# Mutating a minibinder against the cyanophage baseplate Pam3 plug gp18 domain-containing protein

The target was a cyanophage baseplate Pam3 plug gp18 domain-containing protein from Fusobacterium, or possibly one domain of it: MKINIMKESIPYITDVTIAGTTFQFEFTYNSYDKRVYVTLYDIEDNLIYPNEPILFGIPLWFNKLVDEKGNFNKKYPQKYIIPNTLDRKAVKIDYENVDKIELLVEE

The starting design was a 78-residue minibinder: NKEFEKIKKELIEIIEDLKEELKGEPEEYEYTFNFFIDAVKKAKKPVLKKLIMIVEIVGGFTDNKEKYEKLIEKLEKL

This is the structural model for those sequences.
Amino acid sequence: MKINIMKESIPYITDVTIAGTTFQFEFTYNSYDKRVYVTLYDIEDNLIYPNEPILFGIPLWFNKLVDEKGNFNKKYPQKYIIPNTLDRKAVKIDYENVDKIELLVEE
Amino acid sequence: NKEFEKIKKELIEIIEDLKEELKGEPEEYEYTFNFFIDAVKKAKKPVLKKLIMIVEIVGGFTDNKEKYEKLIEKLEKL
């Protein structure tokens, strides 16, 4: 599964279903540090985690997502979500190239 | 215990090789691979397995796929 980011729509909220559970992803841009961020809500509009930076290769919410036994925190999407480029080259993800990245959902 | 630490060392070496191959990018990608190295050092078995798989996805331009598969096989035998 792959999630694309619509740069012309930023800031926007979209529904994303991961492992049978629907979440809301809010994409925003911060012009001071020139990074795109994602905020995670549940389907009932409750905030789970604000302003996670979208960084090449770093799984979203990695430090909150799994415990030391490898079990997923039930509040979070139950799969790793990894920002990667279409050409698989490492880049600084910013507004100008965010439409050239994919959020890879990995089992 | 010694075998577990060997697996971590082999993965760190793979990540260091990736840093060299992909270093044509901003310094922030050194940051990303250093993040992986630190995570590997702290990882317990289930997290280490996931880290091997994630590094394979990120390093899709390298001929290290066989190394990742062997690391996972070694890890699962522990």

All structures and outcomes here were computed predictions, not measurements.

The binder initially laid its second and third helices across a largely hydrophobic site formed by target Phe56, Gly57, Ile58, Pro59 and Phe62. Beside it lay target Tyr80 and Ile82, on a strand, and a charged target loop spanning Asp87 to Lys92. Below, residues belong to the binder unless marked as the target's.

## Design 1: Glu13Lys, Phe36Leu and Lys50Glu

Glu13Lys changed a first-helix residue with no steady target contact. Phe36Leu altered a second-helix residue resting on target Gly57, and Lys50Glu reversed a third-helix charge against target Tyr80.

Once these mutations were made, the binder was predicted to grip about as tightly as the starting design, which was retained. The pose shifted, Leu36 only grazed target Gly57, and Glu50 hydrogen-bonded to target Tyr80. Gains and losses may have cancelled.

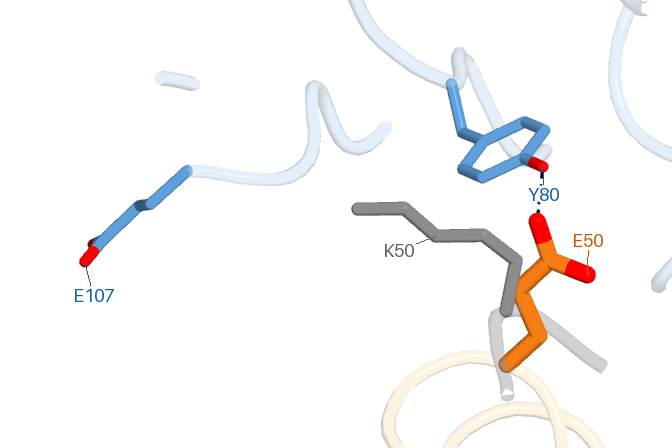
Lys50Glu beside target Tyr80 and Glu107, with the old side chain gray, the new one orange and target residues blue. These views use one predicted model apiece and draw its polar contacts as dashes; the text follows the consensus of the predictions, so the two can differ.

## Design 2: Phe35His and Val47Arg

Phe35His replaced a second-helix ring lying against target Ile58 and Phe62. Val47Arg changed a third-helix residue that brushed target Phe62.

Binding was expected to decrease relative to the starting design, and the pair was dropped. The variant could not be placed reliably, so its contacts were unknown. Adding polarity beside a hydrophobic patch was a plausible cause, though neither mutation could be singled out.

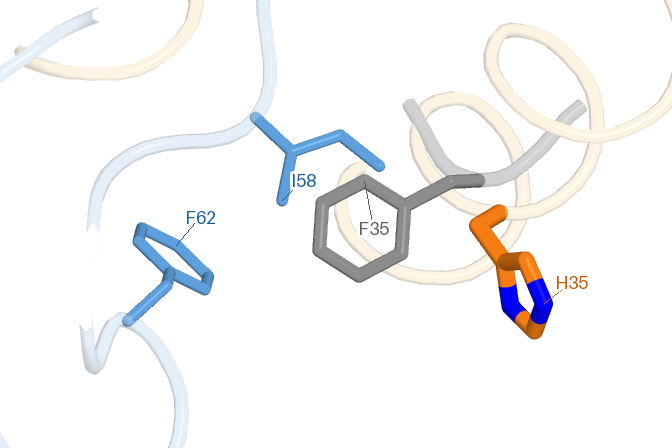
Phe35His near target Ile58 and Phe62, with the variant laid onto the earlier pose.

## Design 3: Phe61Asn

Phe61Asn put a small amide in the loop after the third helix, where the phenyl ring had leaned on target Asp87, Arg88 and Lys89.

With Phe61Asn installed, the design was modelled as a superior binder and became the best design so far. Asn61 had no lasting contact, while Tyr31 gained packing against target Leu55. A bulky hydrophobic ring may have suited that charged loop poorly: touching the target is not always useful.

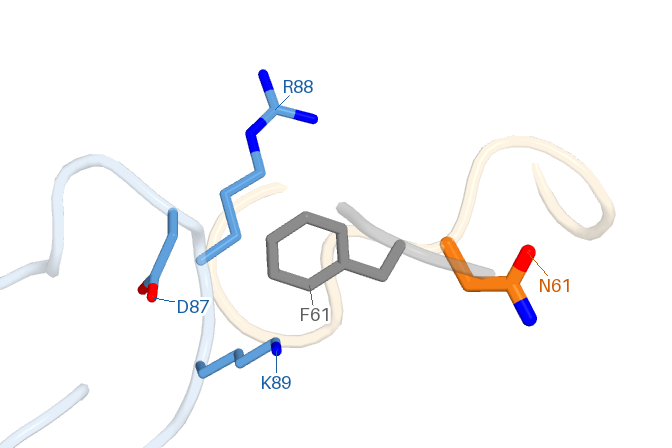
Phe61Asn beside target Asp87, Arg88 and Lys89.

## Design 4: Val47Met, Val58Ser and Gly60Gln

Val47Met lengthened a side chain skimming target Phe62 and the target loop from Asp67 to Gly70. Val58Ser changed a third-helix residue covering target Phe56 and Gly57, and Gly60Gln altered a loop position just reaching target Arg88.

When these were introduced, predicted binding was weakened, and none was kept. Ser58 hydrogen-bonded with target Gly57 and Asn84, Gln60 lay against target Arg88, and Met47 made only glancing contact. Tyr29 and Lys50 lost their hydrogen bonds to the target backbone. The new polar contacts may not have repaid those losses and the removal of valine's packing.

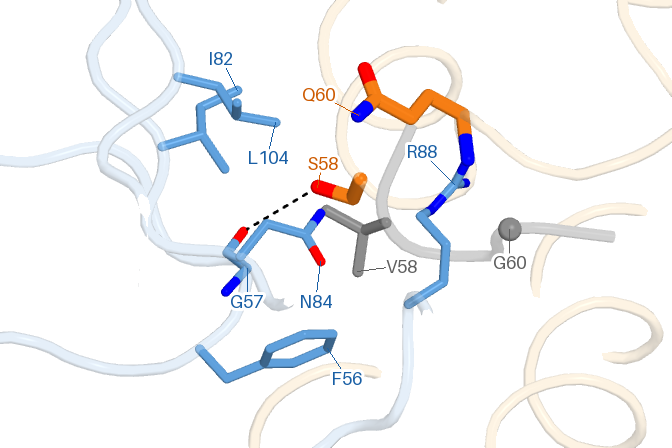
Val58Ser and Gly60Gln with target Phe56, Gly57, Asn84 and Arg88.

## Design 5: Tyr29Phe and Phe35Gln

Tyr29Phe removed the hydroxyl from a second-helix residue that touched target Phe56 and Ala90 and hydrogen-bonded to the latter's backbone. Phe35Gln replaced the ring over target Ile58, Pro59 and Phe62.

The pair was predicted to be unfavorable for binding and was discarded. Phe29 kept target Phe56 but lost target Ala90, and Gln35 hardly reached the hydrophobic patch. Either the missing hydrogen bond or the lost packing could have been responsible.

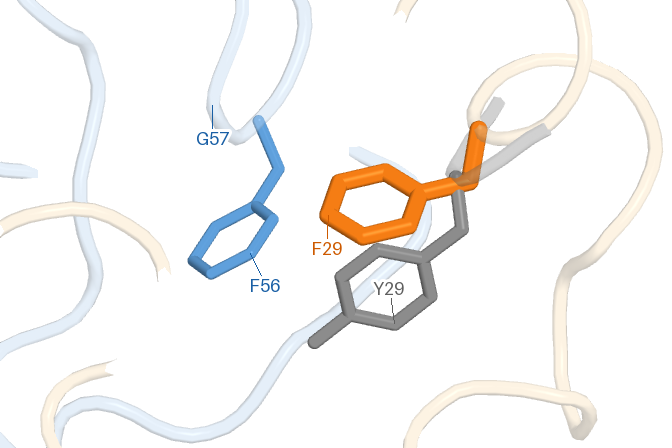
Tyr29Phe near target Phe56 and Gly57, with the old binder laid onto the new pose.

## Design 6: Gly24Leu and Phe35Ile

Gly24Leu added a side chain at a first-helix position without steady contact. Phe35Ile exchanged the ring on target Ile58, Pro59 and Phe62 for a branched hydrocarbon.

The variant's computed grip was looser than before, so it was set aside. In a shifted pose, Ile35 met target Phe62 and Asn63, Leu24 grazed target Val91 and Lys92, and Tyr29 let go of target Phe56 and Ala90. Hydrophobicity alone may not have sufficed at position 35, although Leu24 could also have moved the binder.

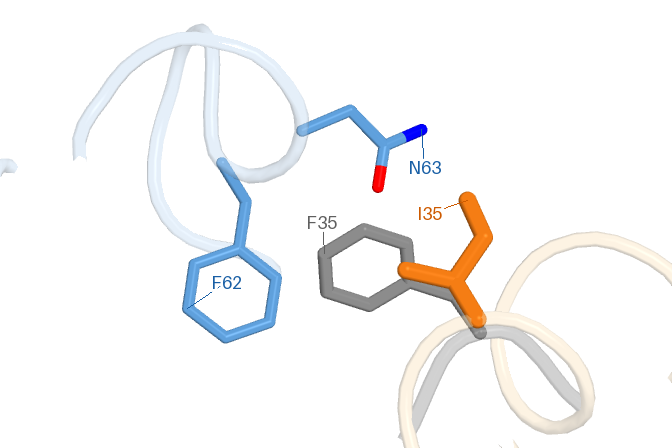
Phe35Ile near target Phe62 and Asn63, with the old binder laid onto the new pose.

## Design 7: Pro26Ser and Val47Leu

Pro26Ser changed a loop residue that had no stable partner on the target. Val47Leu extended the side chain that only skimmed target Phe62 and target Asp67 to Gly70.

Once both were made, the binder was predicted to grip far more tightly, and it became the best design so far. Ser26 hydrogen-bonded to the backbone of target Ala90, Leu47 settled against target Glu68 and Gly70, and Lys44 gained contact with target Lys69. A hydroxyl and a longer hydrocarbon apparently secured two separate target loops, though their shares of the gain were unresolved.

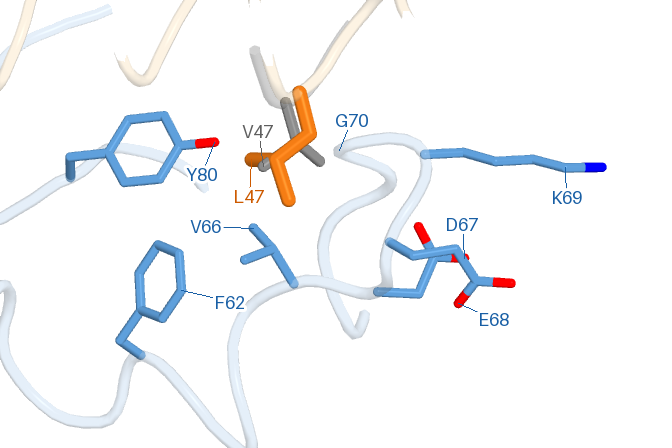
Val47Leu with target Phe62, Tyr80 and the target loop from Val66 to Gly70.

## Design 8: Lys50Arg

Lys50Arg preserved the charge of a residue that lay against target Tyr80 and Glu107 and hydrogen-bonded to the latter's backbone.

Binding was expected to decrease sharply relative to the best design so far, so lysine stayed. Arg50 made the same contacts, but Ala39 and Leu51 both lost target Phe62. The broader guanidinium group may have disturbed nearby packing; its own contacts did not explain so large a drop.

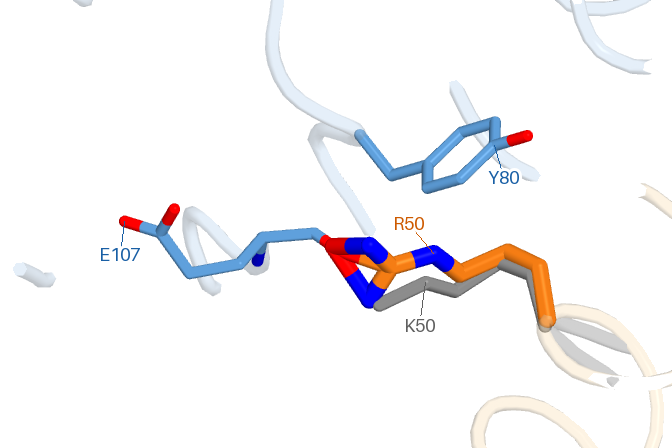
Lys50Arg beside target Tyr80 and Glu107.

## Design 9: Lys50Leu

Lys50Leu placed a shorter, uncharged side chain where lysine had met target Tyr80 and Glu107.

With leucine installed, the design was modelled as a much inferior binder and was dropped. Leu50 touched target Phe62 and Tyr80, but the hydrogen bond to target Glu107 disappeared. The pose shifted, and Ser26 and Tyr29 lost packing. Lysine's reach and polar tip probably helped position this version of the binder.

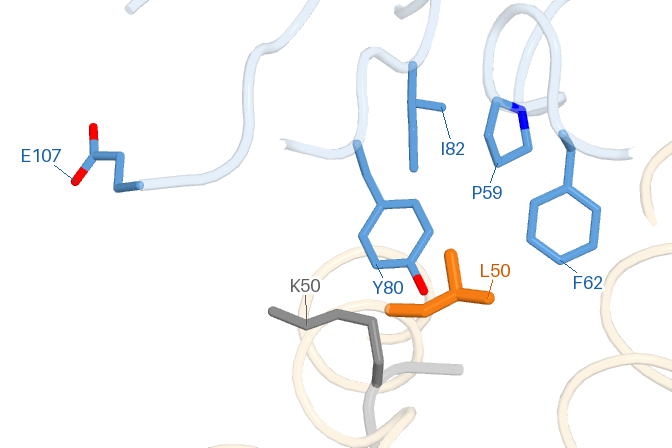
Lys50Leu among target Pro59, Phe62, Tyr80, Ile82 and Glu107.

## Design 10: Gly60Tyr

Gly60Tyr added a large aromatic side chain where glycine had scarcely met target Arg88.

The mutation was predicted to be neutral for binding and was not carried forward. Tyr60 rested against target Arg88 and Lys89. Packing against such flexible, charged side chains may have been worth little.

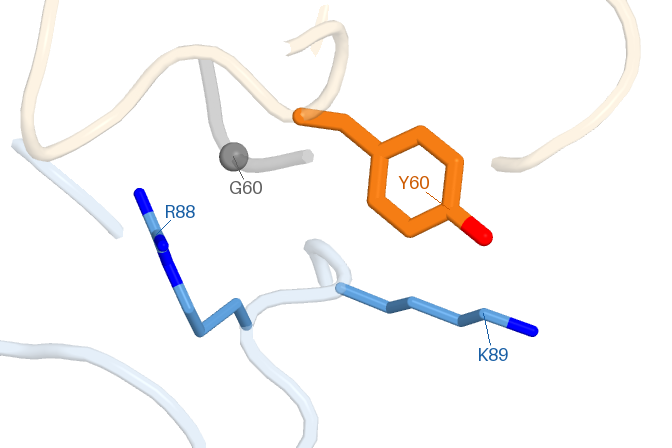
Gly60Tyr beside target Arg88 and Lys89.

## Design 11: Ala43Gly and Lys50Arg

Ala43Gly trimmed a loop residue that brushed target Glu68. Lys50Arg again replaced the lysine against target Tyr80 and Glu107.

The variant's predicted grip was looser than before, and neither mutation was kept. Gly43 had no steady contact, Arg50 held only target Tyr80, and Lys44 lost a backbone hydrogen bond with target Glu68. Glycine may have loosened that loop, but arginine had already been unfavorable alone.

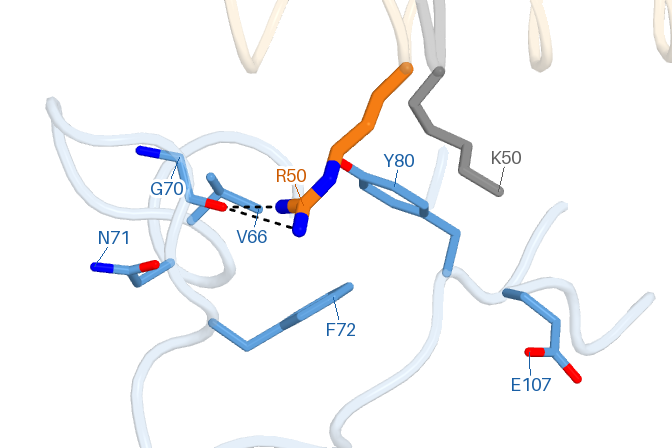
Lys50Arg with target Val66, Gly70, Phe72, Tyr80 and Glu107.

## Design 12: Phe35Glu

Phe35Glu substituted a negatively charged side chain for the ring on target Ile58 and Phe62.

Once it was made, the binder was predicted to grip far more loosely than the best design so far, which stood. Glu35 found no stable contact, and Tyr31 lost target Leu55. This single mutation isolated position 35, where a carboxylate probably gained nothing by shedding water against a nonpolar surface.

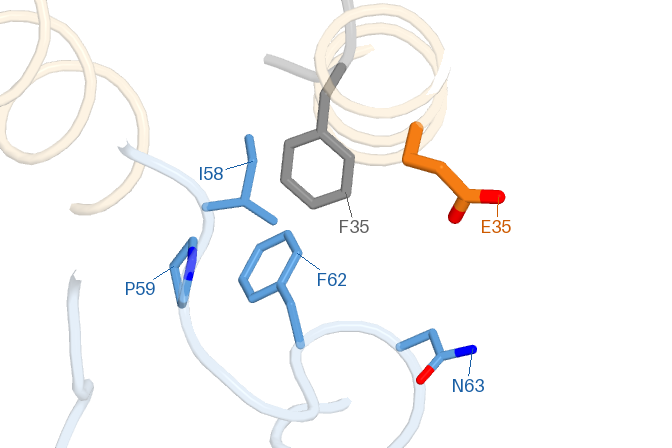
Phe35Glu near target Ile58, Pro59, Phe62 and Asn63.

## Design 13: Glu28Met and Phe35Tyr

Glu28Met removed the charge from a second-helix residue lying on target Val91 and Lys92. Phe35Tyr added a hydroxyl to the ring on target Ile58 and Phe62.

Binding was expected to decrease, and the pair was left behind. Both new residues kept their predecessors' partners, but Phe36 lost target Gly57 and Ala39 lost target Phe62. The hydroxyl may have fitted poorly, or the negative charge near target Lys92 may have been missed.

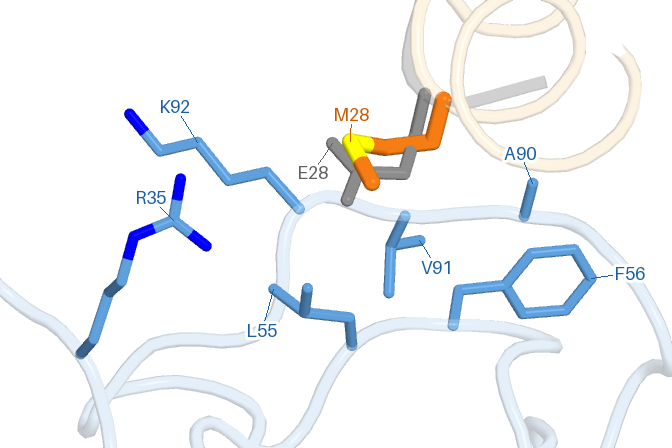
Glu28Met with target Arg35, Phe56, Ala90, Val91 and Lys92.

## Design 14: Pro46Leu, Met53Pro and Gly60Glu

Pro46Leu changed a residue early in the third helix that grazed target Lys69, and Met53Pro changed a mid-helix residue without steady contact. Gly60Glu added an acid where glycine had brushed target Arg88.

With these installed, the design was modelled as a far inferior binder and was discarded. Glu60 formed a salt bridge with target Arg88, while Leu46 and Pro53 had no lasting contacts. The pose shifted and Lys44 lost target Glu68. Proline, which cannot donate a helical backbone hydrogen bond, was a likely cause.

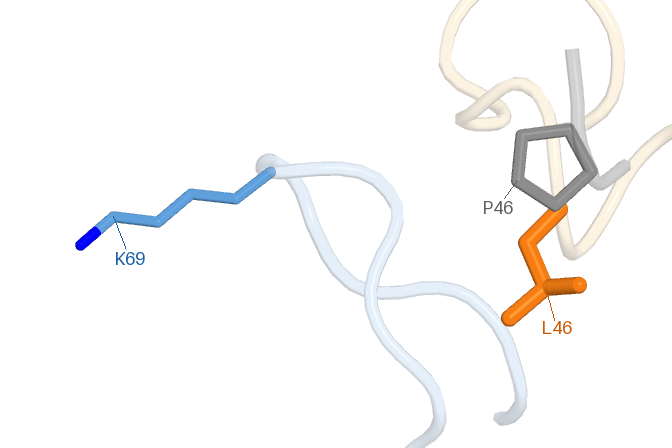
Pro46Leu beside target Lys69.

## Design 15: Pro46Leu and Lys50Arg

Pro46Leu, at the fringe of target Lys69, was paired with Lys50Arg, at the contact with target Tyr80 and Glu107.

When they were introduced, computed binding was weakened, and both were dropped. Leu46 met target Gly70, while Arg50 traded the backbone hydrogen bond to target Glu107 for a salt bridge with target Glu106. The new contacts apparently did not make up for replacing lysine.

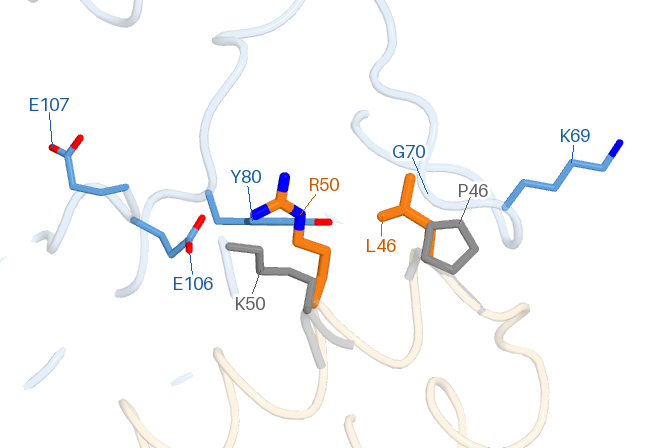
Lys50Arg and Pro46Leu with target Lys69, Gly70, Tyr80, Glu106 and Glu107.

## Design 16: Phe35Val

Phe35Val put a small hydrophobic side chain in place of the ring against target Ile58 and Phe62.

It was predicted to be unfavorable for binding, so phenylalanine remained. Val35 scarcely reached either partner, and Phe36 and Leu51 lost packing too. Valine cost less than glutamate had, suggesting that both nonpolar character and size mattered here.

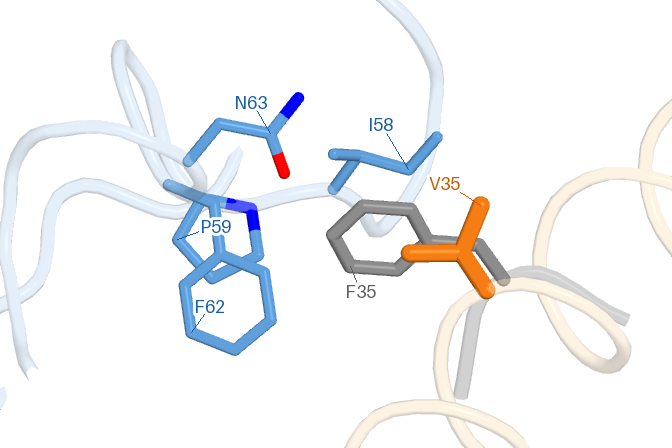
Phe35Val near target Ile58, Pro59, Phe62 and Asn63.

## Design 17: Leu48Ile, Gly60Glu and Thr62Val

Leu48Ile, in the third helix, and Thr62Val, in the following loop, changed residues without steady target contacts. Gly60Glu replaced the glycine at the edge of target Arg88.

The variant's predicted grip was tighter than before, making it the best design so far. Glu60 formed a salt bridge with target Arg88, and Asn61 hydrogen-bonded to that arginine's backbone. Charge pairing was a plausible explanation, but Ile48 and Val62, still without contacts, could have helped by shaping the binder.

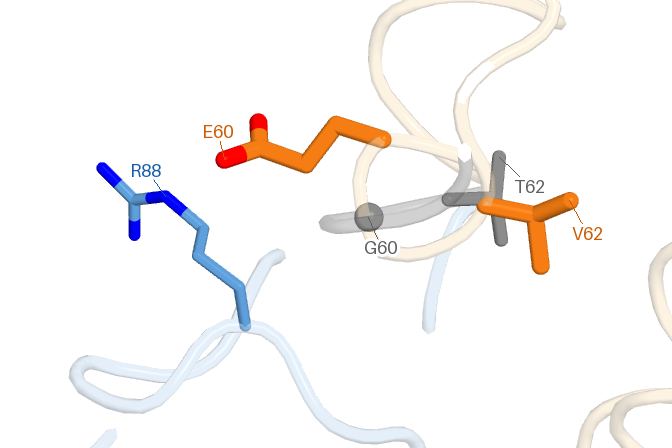
Gly60Glu and Thr62Val near target Arg88.

## Design 18: Met53Pro

Met53Pro changed the middle of the third helix, where methionine had no regular contact with the target.

Once it was made, the binder was predicted to grip far more loosely, and methionine was retained. Pro53 had no steady contact either, yet Phe36 lost target Gly57 and Lys44 lost packing with target Glu68 and Lys69. Proline probably distorted a helix supporting the interface, consistent with Design 14.

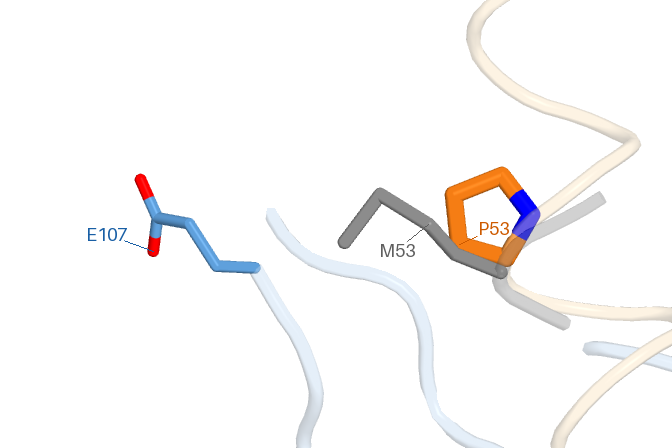
Met53Pro with target Glu107.

## The final design

Design 17 was the best overall and was predicted to bind far better than the start. It carried Pro26Ser, Val47Leu, Leu48Ile, Gly60Glu, Phe61Asn and Thr62Val, and its interface was modelled with confidence.

Its sequence was: NKEFEKIKKELIEIIEDLKEELKGESEEYEYTFNFFIDAVKKAKKPLIKKLIMIVEIVGENVDNKEKYEKLIEKLEKL

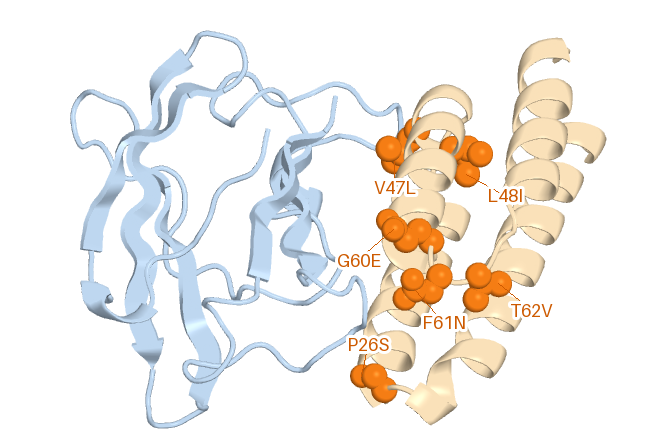
The final complex, with the target pale blue, the binder pale orange and side chains that differ from the start as orange spheres.

## What this target wants from a binder

The predictions favored a hydrophobic center, with Phe35, Phe36, Ala39, Leu51, Ile54 and Val58 covering the patch from target Phe56 to Phe62. Position 35 did best with a plain phenyl ring: valine and glutamate were unfavorable alone, as was every combination that replaced it.

Around that center, they favored hydrogen bonds to the target backbone: Ser26 and Tyr29 to target Ala90, Thr32 to target Phe56, Lys44 to target Glu68, and Lys50 to target Glu107. Neither arginine nor leucine could stand in for Lys50, although glutamate was tolerated in a combination made before that bond appeared.

At the edges, the predictions favored Ser26 together with Leu47, and a small polar asparagine over phenylalanine at 61. An acid at 60 facing target Arg88 was favored in company with Ile48 and Val62. They argued against shrinking or charging position 35, putting proline in the middle of the third helix, and assuming that an added contact must strengthen binding.